Q: The target is the archaeal TATA-box-binding protein: MMSGLETIVENQVFRFITPVSLDSDTIVNEAGAVRSGSFLVKQMRAPPYTILIDSANGSITVHGSTKEVLARMAVSELLLGLGLPDSGLKTEIGPVTSSCSMPHSLDLERAADALSSARMEQALDAIRIADMRHELEVLVFRNGRTVIVGAISQRIAQRAAEYWMKRFQRLRLFIEG

The starting minibinder is: GLLNFEVFKYNGKTFELALFFDEDKKEYYVILYDESSKKSYKFIVDPETREVTVVDEGYKDLGIPDFFVFIDIFQLFR

Computed backbone of the complex, before any changes:
Amino acid sequence: MMSGLETIVENQVFRFITPVSLDSDTIVNEAGAVRSGSFLVKQMRAPPYTILIDSANGSITVHGSTKEVLARMAVSELLLGLGLPDSGLKTEIGPVTSSCSMPHSLDLERAADALSSARMEQALDAIRIADMRHELEVLVFRNGRTVIVGAISQRIAQRAAEYWMKRFQRLRLFIEG
Amino acid sequence: GLLNFEVFKYNGKTFELALFFDEDKKEYYVILYDESSKKSYKFIVDPETREVTVVDEGYKDLGIPDFFVFIDIFQLFR
Repeated sequence: MMSGLETIVENQVFRFITPVSLDSDTIVNEAGAVRSGSFLVKQMRAPPYTILIDSANGSITVHGSTKEVLARMAVSELLLGLGLPDSGLKTEIGPVTSSCSMPHSLDLERAADALSSARMEQALDAIRIADMRHELEVLVFRNGRTVIVGAISQRIAQRAAEYWMKRFQRLRLFIEG
Repeated sequence: GLLNFEVFKYNGKTFELALFFDEDKKEYYVILYDESSKKSYKFIVDPETREVTVVDEGYKDLGIPDFFVFIDIFQLFR
């Protein structure tokens, strides 16, 4: 039995809704955002977050953070820097992206043939598994590196990783090296 | 093999960035993958000089500004 399979949270999307009216010209001119389609984009240096702002509905989304408190602080600093209040923010927590390493390389071709929920993602040199049990997707790369996408929590991502590790082991899909 | 992976959303669509190291060419490369269309685009990246070589200019048809893509690519090296 393999113990010690550990998932690491790589990213979680945090969306904040401000009741304050946002002016897109002000955000571009005073906060250093650039226009991109229907969004304003601000790239921070430290921490290296990407902030997406939908000024029409007060939506401010933070990418690159794994902690809500830090993401909220970044949004608060943005609003306060514009002379706006940071009160009344509604928080929506998005799915978690986690990673782990399987104990061995995976025979991707055999795995794609053996698992009806898996398909080859040629562009990524990986298999993509639709995990209906945990309501997420698992990408397993040839060297055993694994990414769990769409998990509602890190705990669920961990359970999914352990489930698939046991399944790959039982089906002898690992490449002994 | 995979060195790092990032997921981002732009205009309601989900995109994936995967960082690899090519042992034969001694090069880092990034695959930008559009999950909805199943199309991919390759970038060669030098993390020390921060030069990005675009292998497939077709990624521009995605409507994502270059500034946004390149920033996300460099976040893979953090």

A: Every structure and outcome here is computed by a prediction model, not measured in an experiment.

Q: What does the first step, Y10F/F67E, do to the binder?

A: Y10, on strand 1, only grazes the target's S36, while F67, on helix 2, rests against target V34 and V41. Predicted affinity rises, and the pair becomes the running best. F10 lies against target F39, and E67 keeps the V34 contact while hydrogen bonding to S36. Either the ring contact or the new bond could be responsible, since the swaps arrive together.

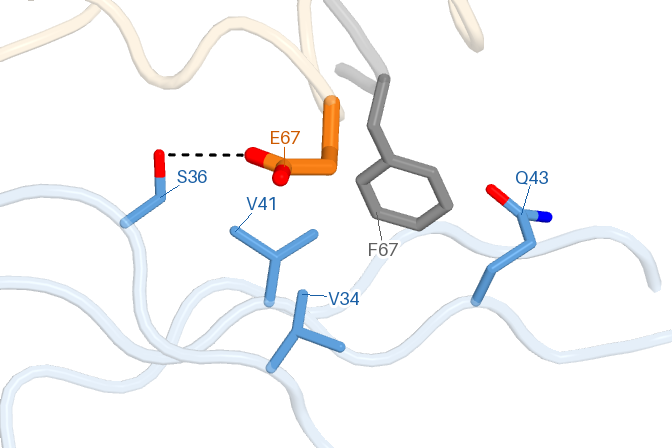
F67E beside target V34, S36, V41 and Q43, with the old side chain gray, the new one orange and target residues blue. Here and below, any dashes link polar atoms that lie close in one sampled model; a bond that most other predictions lack is treated as absent in the text.

Q: What about K9S?

A: K9, on strand 1, has no stable contact with the target. The swap scores above the running best and is kept. S9 has no stable partner at this stage either, so the contacts don't explain the gain.

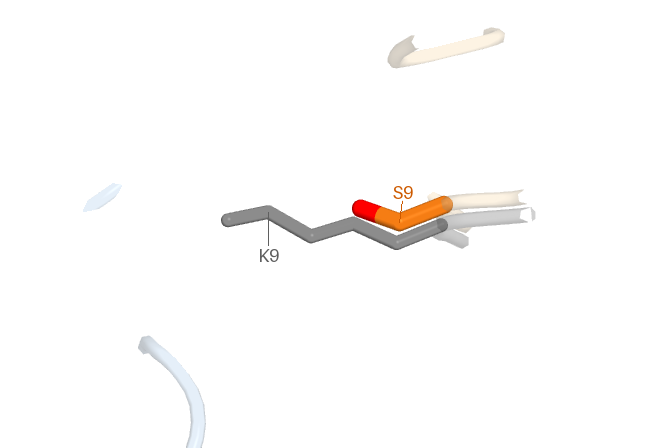
K9S, with no target residue near enough to draw.

Q: How does I71S fare?

A: I71, on helix 2, sits against target Q43 and T50. The predicted effect is negative, so isoleucine stays. Serine hydrogen bonds to Q43 but no longer reaches T50, and binder F20 loses target F141. A small polar group probably cannot replace the surface that isoleucine covers.

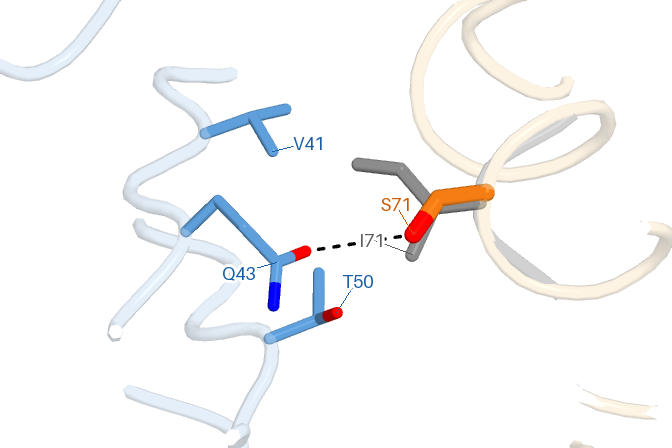
I71S with target V41, Q43 and T50.

Q: And its neighbor, with D72L?

A: D72 makes no lasting contact with the target. With leucine, predicted affinity is higher, and the swap is carried forward. L72 leans on target H63, so trading a charge for a nonpolar contact plausibly helps. Other gains may contribute: binder E6 and Q75 hydrogen bond to target N11 and Q43 respectively, and binder E35 forms a salt bridge with target R128.

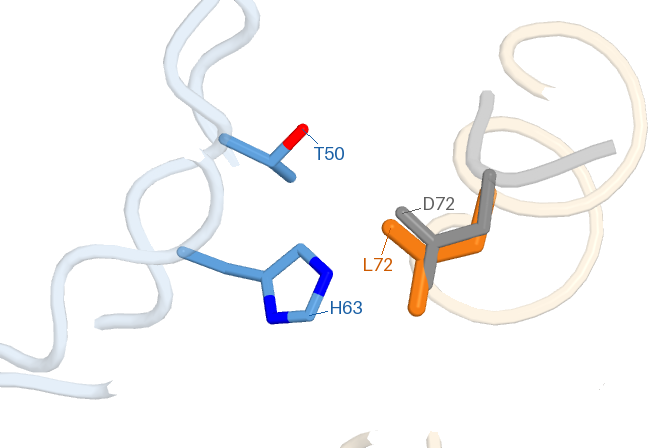
D72L with target T50 and H63.

Q: What happens with F5N/P65I?

A: F5, on strand 1, covers target L139, F141 and V147, and the loop residue P65 touches target S36 and F39. Predicted affinity falls sharply, and neither swap is kept. The binder can no longer be placed reliably, so its new contacts are unknown. Taking a ring off a hydrophobic patch is a plausible cause, but losing proline could also alter the loop, and this step cannot separate the two.

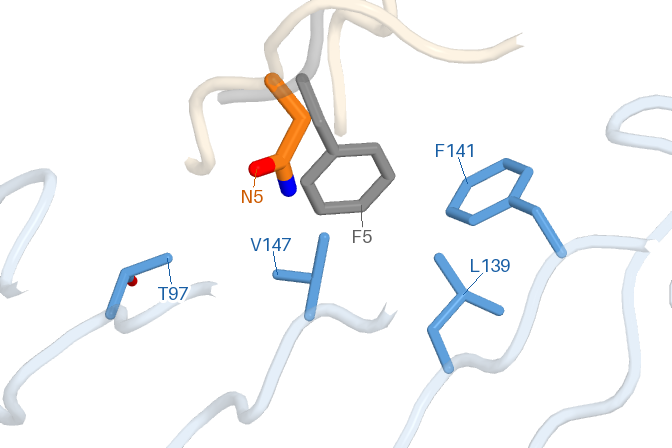
F5N with target T97, L139, F141 and V147.

Q: What does F10R do?

A: Binder F10 now contacts target F39 and L52. The variant scores far below the running best and is dropped. Arginine still meets F39 but not L52, and binder E6 and L72 both lose target H63. A charged side chain seems poorly suited to this nonpolar patch.

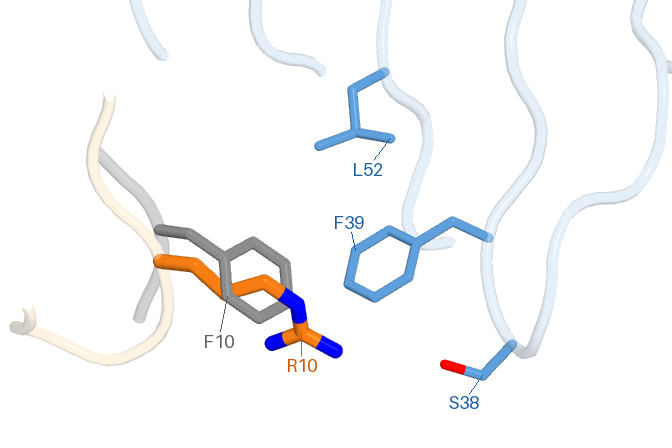
F10R with target S38, F39 and L52.

Q: How about E16I?

A: E16, on strand 2, forms a salt bridge with target R128. The predicted effect is strongly positive, making this the running best. I16 settles against target V147. Binder F5 also shifts, leaving target L139 and F141 for E10, S99 and R145, while binder E6 loses its bond to target N11. This largely hydrophobic stretch of sheet apparently suits a branched nonpolar residue better than a charge, even a paired one, though the rearrangement may count too.

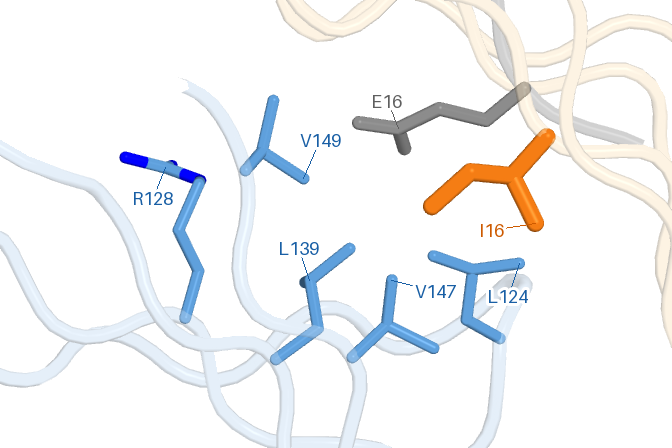
E16I with target L124, R128, L139, V147 and V149.

Q: What comes of P65H?

A: P65 rests on target S36 and F39. Predicted affinity is lower, and proline remains. Histidine touches S36 and makes a backbone hydrogen bond with it, but gives up F39. Binder D66 loses its own backbone bond to S36, and binder E6 and T14 lose their links to target H63 and V149 respectively. Proline's rigid ring may hold the loop in a shape that fits.

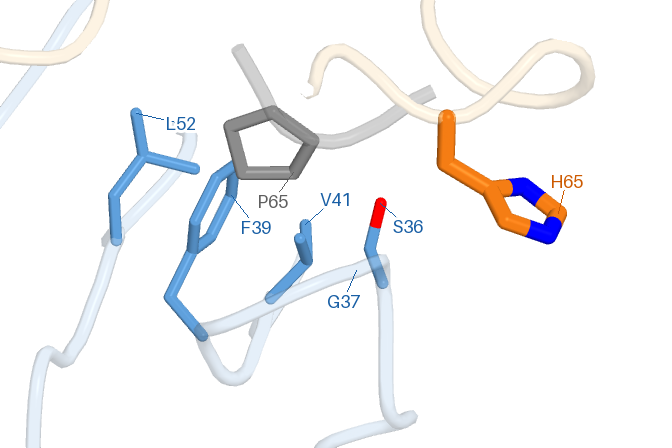
P65H with target S36, G37, F39, V41 and L52.

Q: And F68S?

A: F68, on helix 2, spans target T50, L52 and H63. Predicted affinity falls steeply, so the running best stands. Serine finds no stable partner, and binder F5, E6 and V7 lose contacts with target E10, H63 and N11 respectively. The large ring likely anchors the helix and helps seat strand 1 as well.

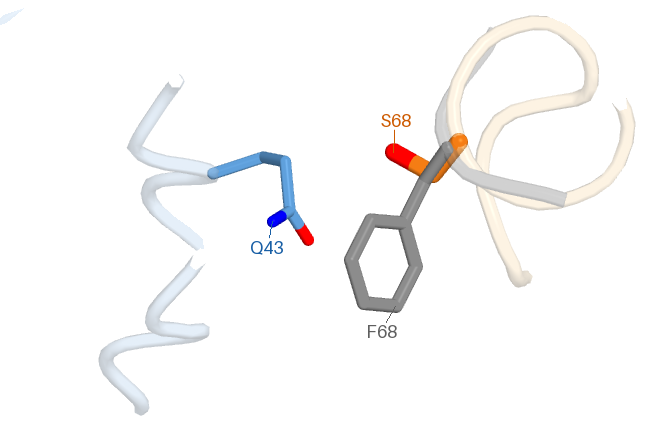
F68S near target Q43, with the old binder laid onto the new pose.

Q: What is the result of I31Y?

A: I31, on strand 3, touches A123 and L124 in a target helix. The variant scores about level with the running best, which keeps isoleucine. Tyrosine retains only A123, and binder Y33 loses a hydrogen bond to target R128. The extra bulk seems tolerated without adding anything.

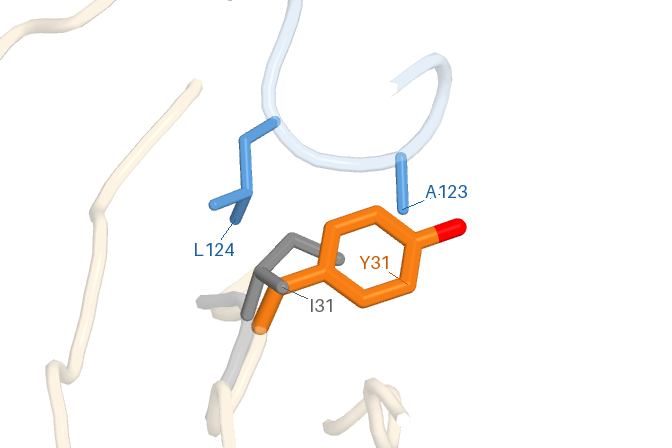
I31Y with target A123 and L124.

Q: How does A18F turn out?

A: A18, on strand 2, just brushes target L124 and F141. The swap scores below the running best and is set aside. Phenylalanine contacts both, plus target L139, and binder V7 and Y33 gain hydrogen bonds to target H63 and E137 respectively. However, binder L2 and F5 lose target R145, and V7 loses target E10. The ring may wedge the binder's N-terminal segment out of position, outweighing the local gains.

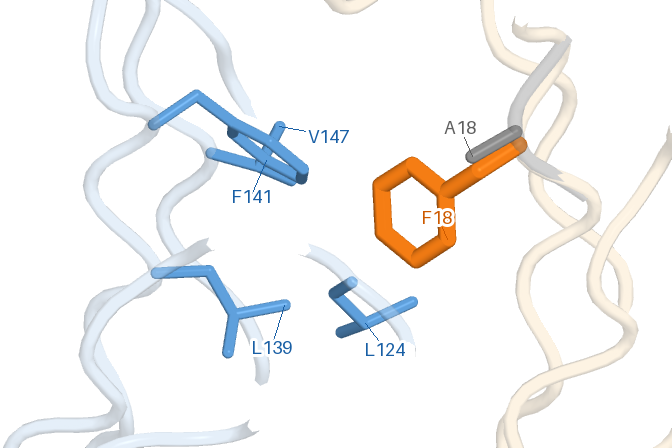
A18F with target L124, L139, F141 and V147.

Q: What about E6Q?

A: E6, on strand 1, hydrogen bonds to target H63. Predicted affinity is essentially unchanged, and glutamate stays. Glutamine makes the same bond, although binder F68 loses target L52. The charge at this position therefore looks dispensable.

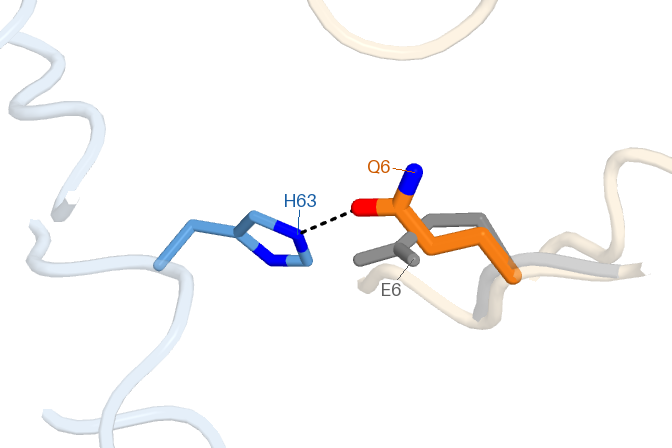
E6Q with target H63.

Q: What does the pair S9N/K38D do?

A: By now binder S9 hydrogen bonds to target N11 and touches V13. K38, on strand 4, forms a salt bridge with target E137 but lies against the similarly charged R128. The predicted effect is neutral, and neither swap is adopted. N9 preserves serine's contacts. D38 pairs with target R119 and R128, and binder E35 also engages R128. Yet the E137 bridge is gone and D38 sits near the target's negative E121, so gains and losses may cancel.

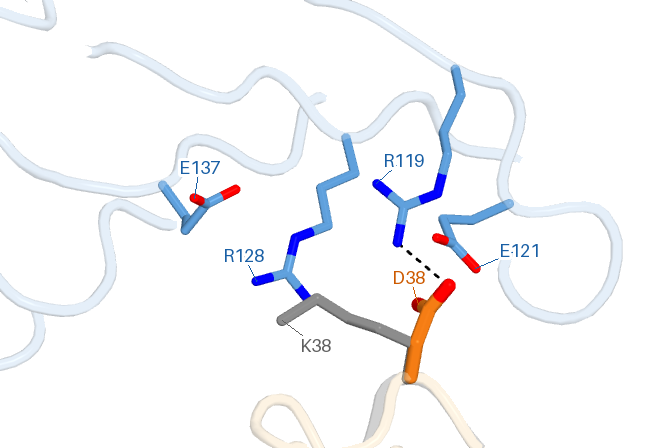
K38D with target R119, E121, R128 and E137.

Q: And F20Y?

A: F20, on strand 2, lies against target L124. Predicted affinity holds about steady, leaving the running best as it is. Tyrosine keeps that contact and adds a hydrogen bond to the L124 backbone. That bond may only repay the cost of taking the hydroxyl out of water.

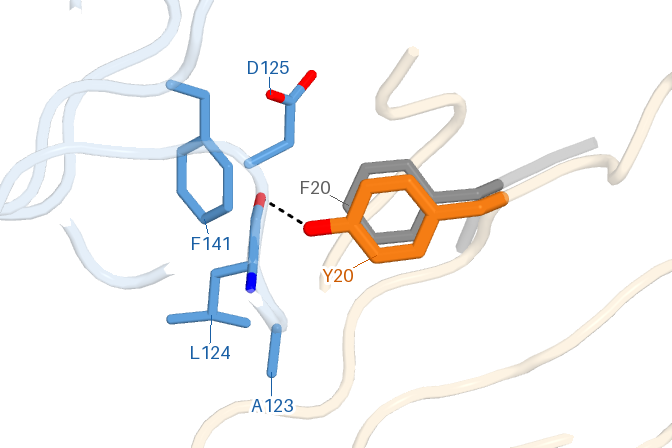
F20Y with target A123, L124, D125 and F141.

Q: How does F10D compare with the running best?

A: Binder F10 still sits on target F39 and L52. The predicted effect is negative, and the swap is discarded. Aspartate holds no lasting contact, and binder E6 loses its bond to target H63. As with arginine, a charge appears to be a poor match for these hydrophobic residues.

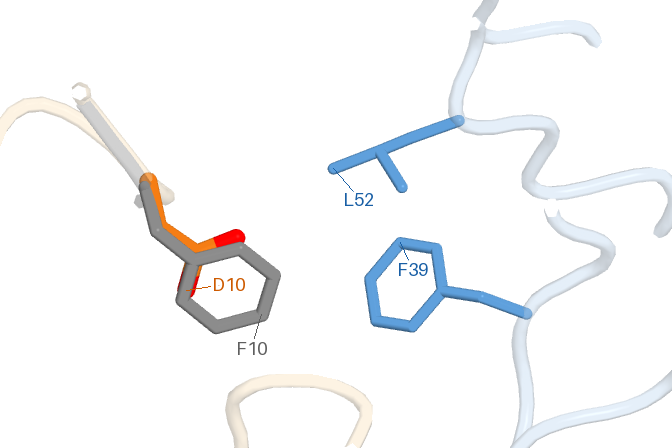
F10D with target F39 and L52.

Q: And F10M, at the same position?

A: It replaces the same ring on target F39 and L52. The two designs score about the same, so F10 stays. Methionine touches both residues only lightly. Set beside the charged variants, this suggests that nonpolar character matters more here than an aromatic ring.

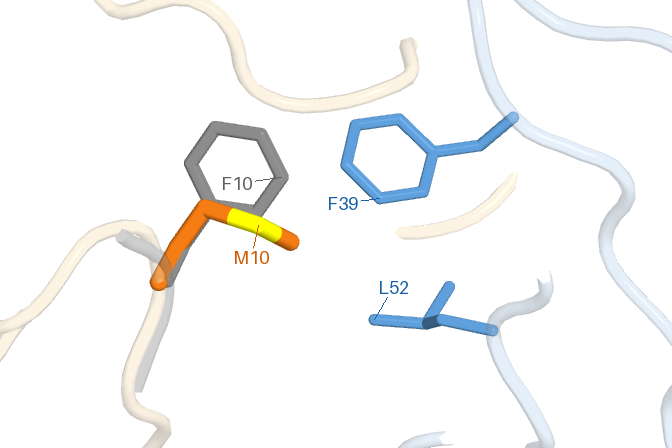
F10M with target F39 and L52.

Q: Which design is best overall?

A: The one carrying K9S/Y10F/E16I/F67E/D72L, whose modelled interface is confident and whose predicted affinity is far higher than the start's: GLLNFEVFSFNGKTFILALFFDEDKKEYYVILYDESSKKSYKFIVDPETREVTVVDEGYKDLGIPDEFVFILIFQLFR

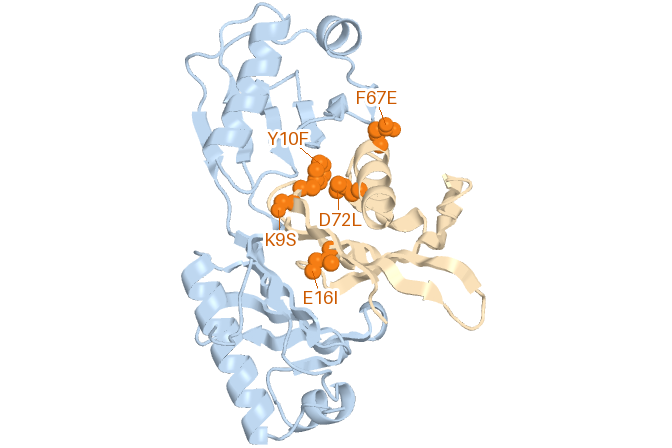
The final complex, with the target pale blue, the binder pale orange and side chains that differ from the start as orange spheres.

Q: What does this target want from a binder?

A: The predictions favor nonpolar side chains across the target's sheet. On the binder's strands, that means isoleucine at 16 against target V147, and phenylalanine or methionine at 10 by target F39 and L52. On the binder's helix, it means a large ring at 68 over target T50, L52 and H63, with I71 on target Q43 and L72 on H63. They also favor serine over lysine at binder position 9, proline at 65 and probably phenylalanine at 5, although F5 is only ever changed as part of a pair.

They disfavor a charge at binder position 10, glutamate at 16, serine at 68 or 71, and a bulky ring in place of A18. Extra hydrogen bonds or salt bridges around binder positions 20 and 38 bring no predicted gain, so hydrophobic coverage that fits without crowding looks like the better priority.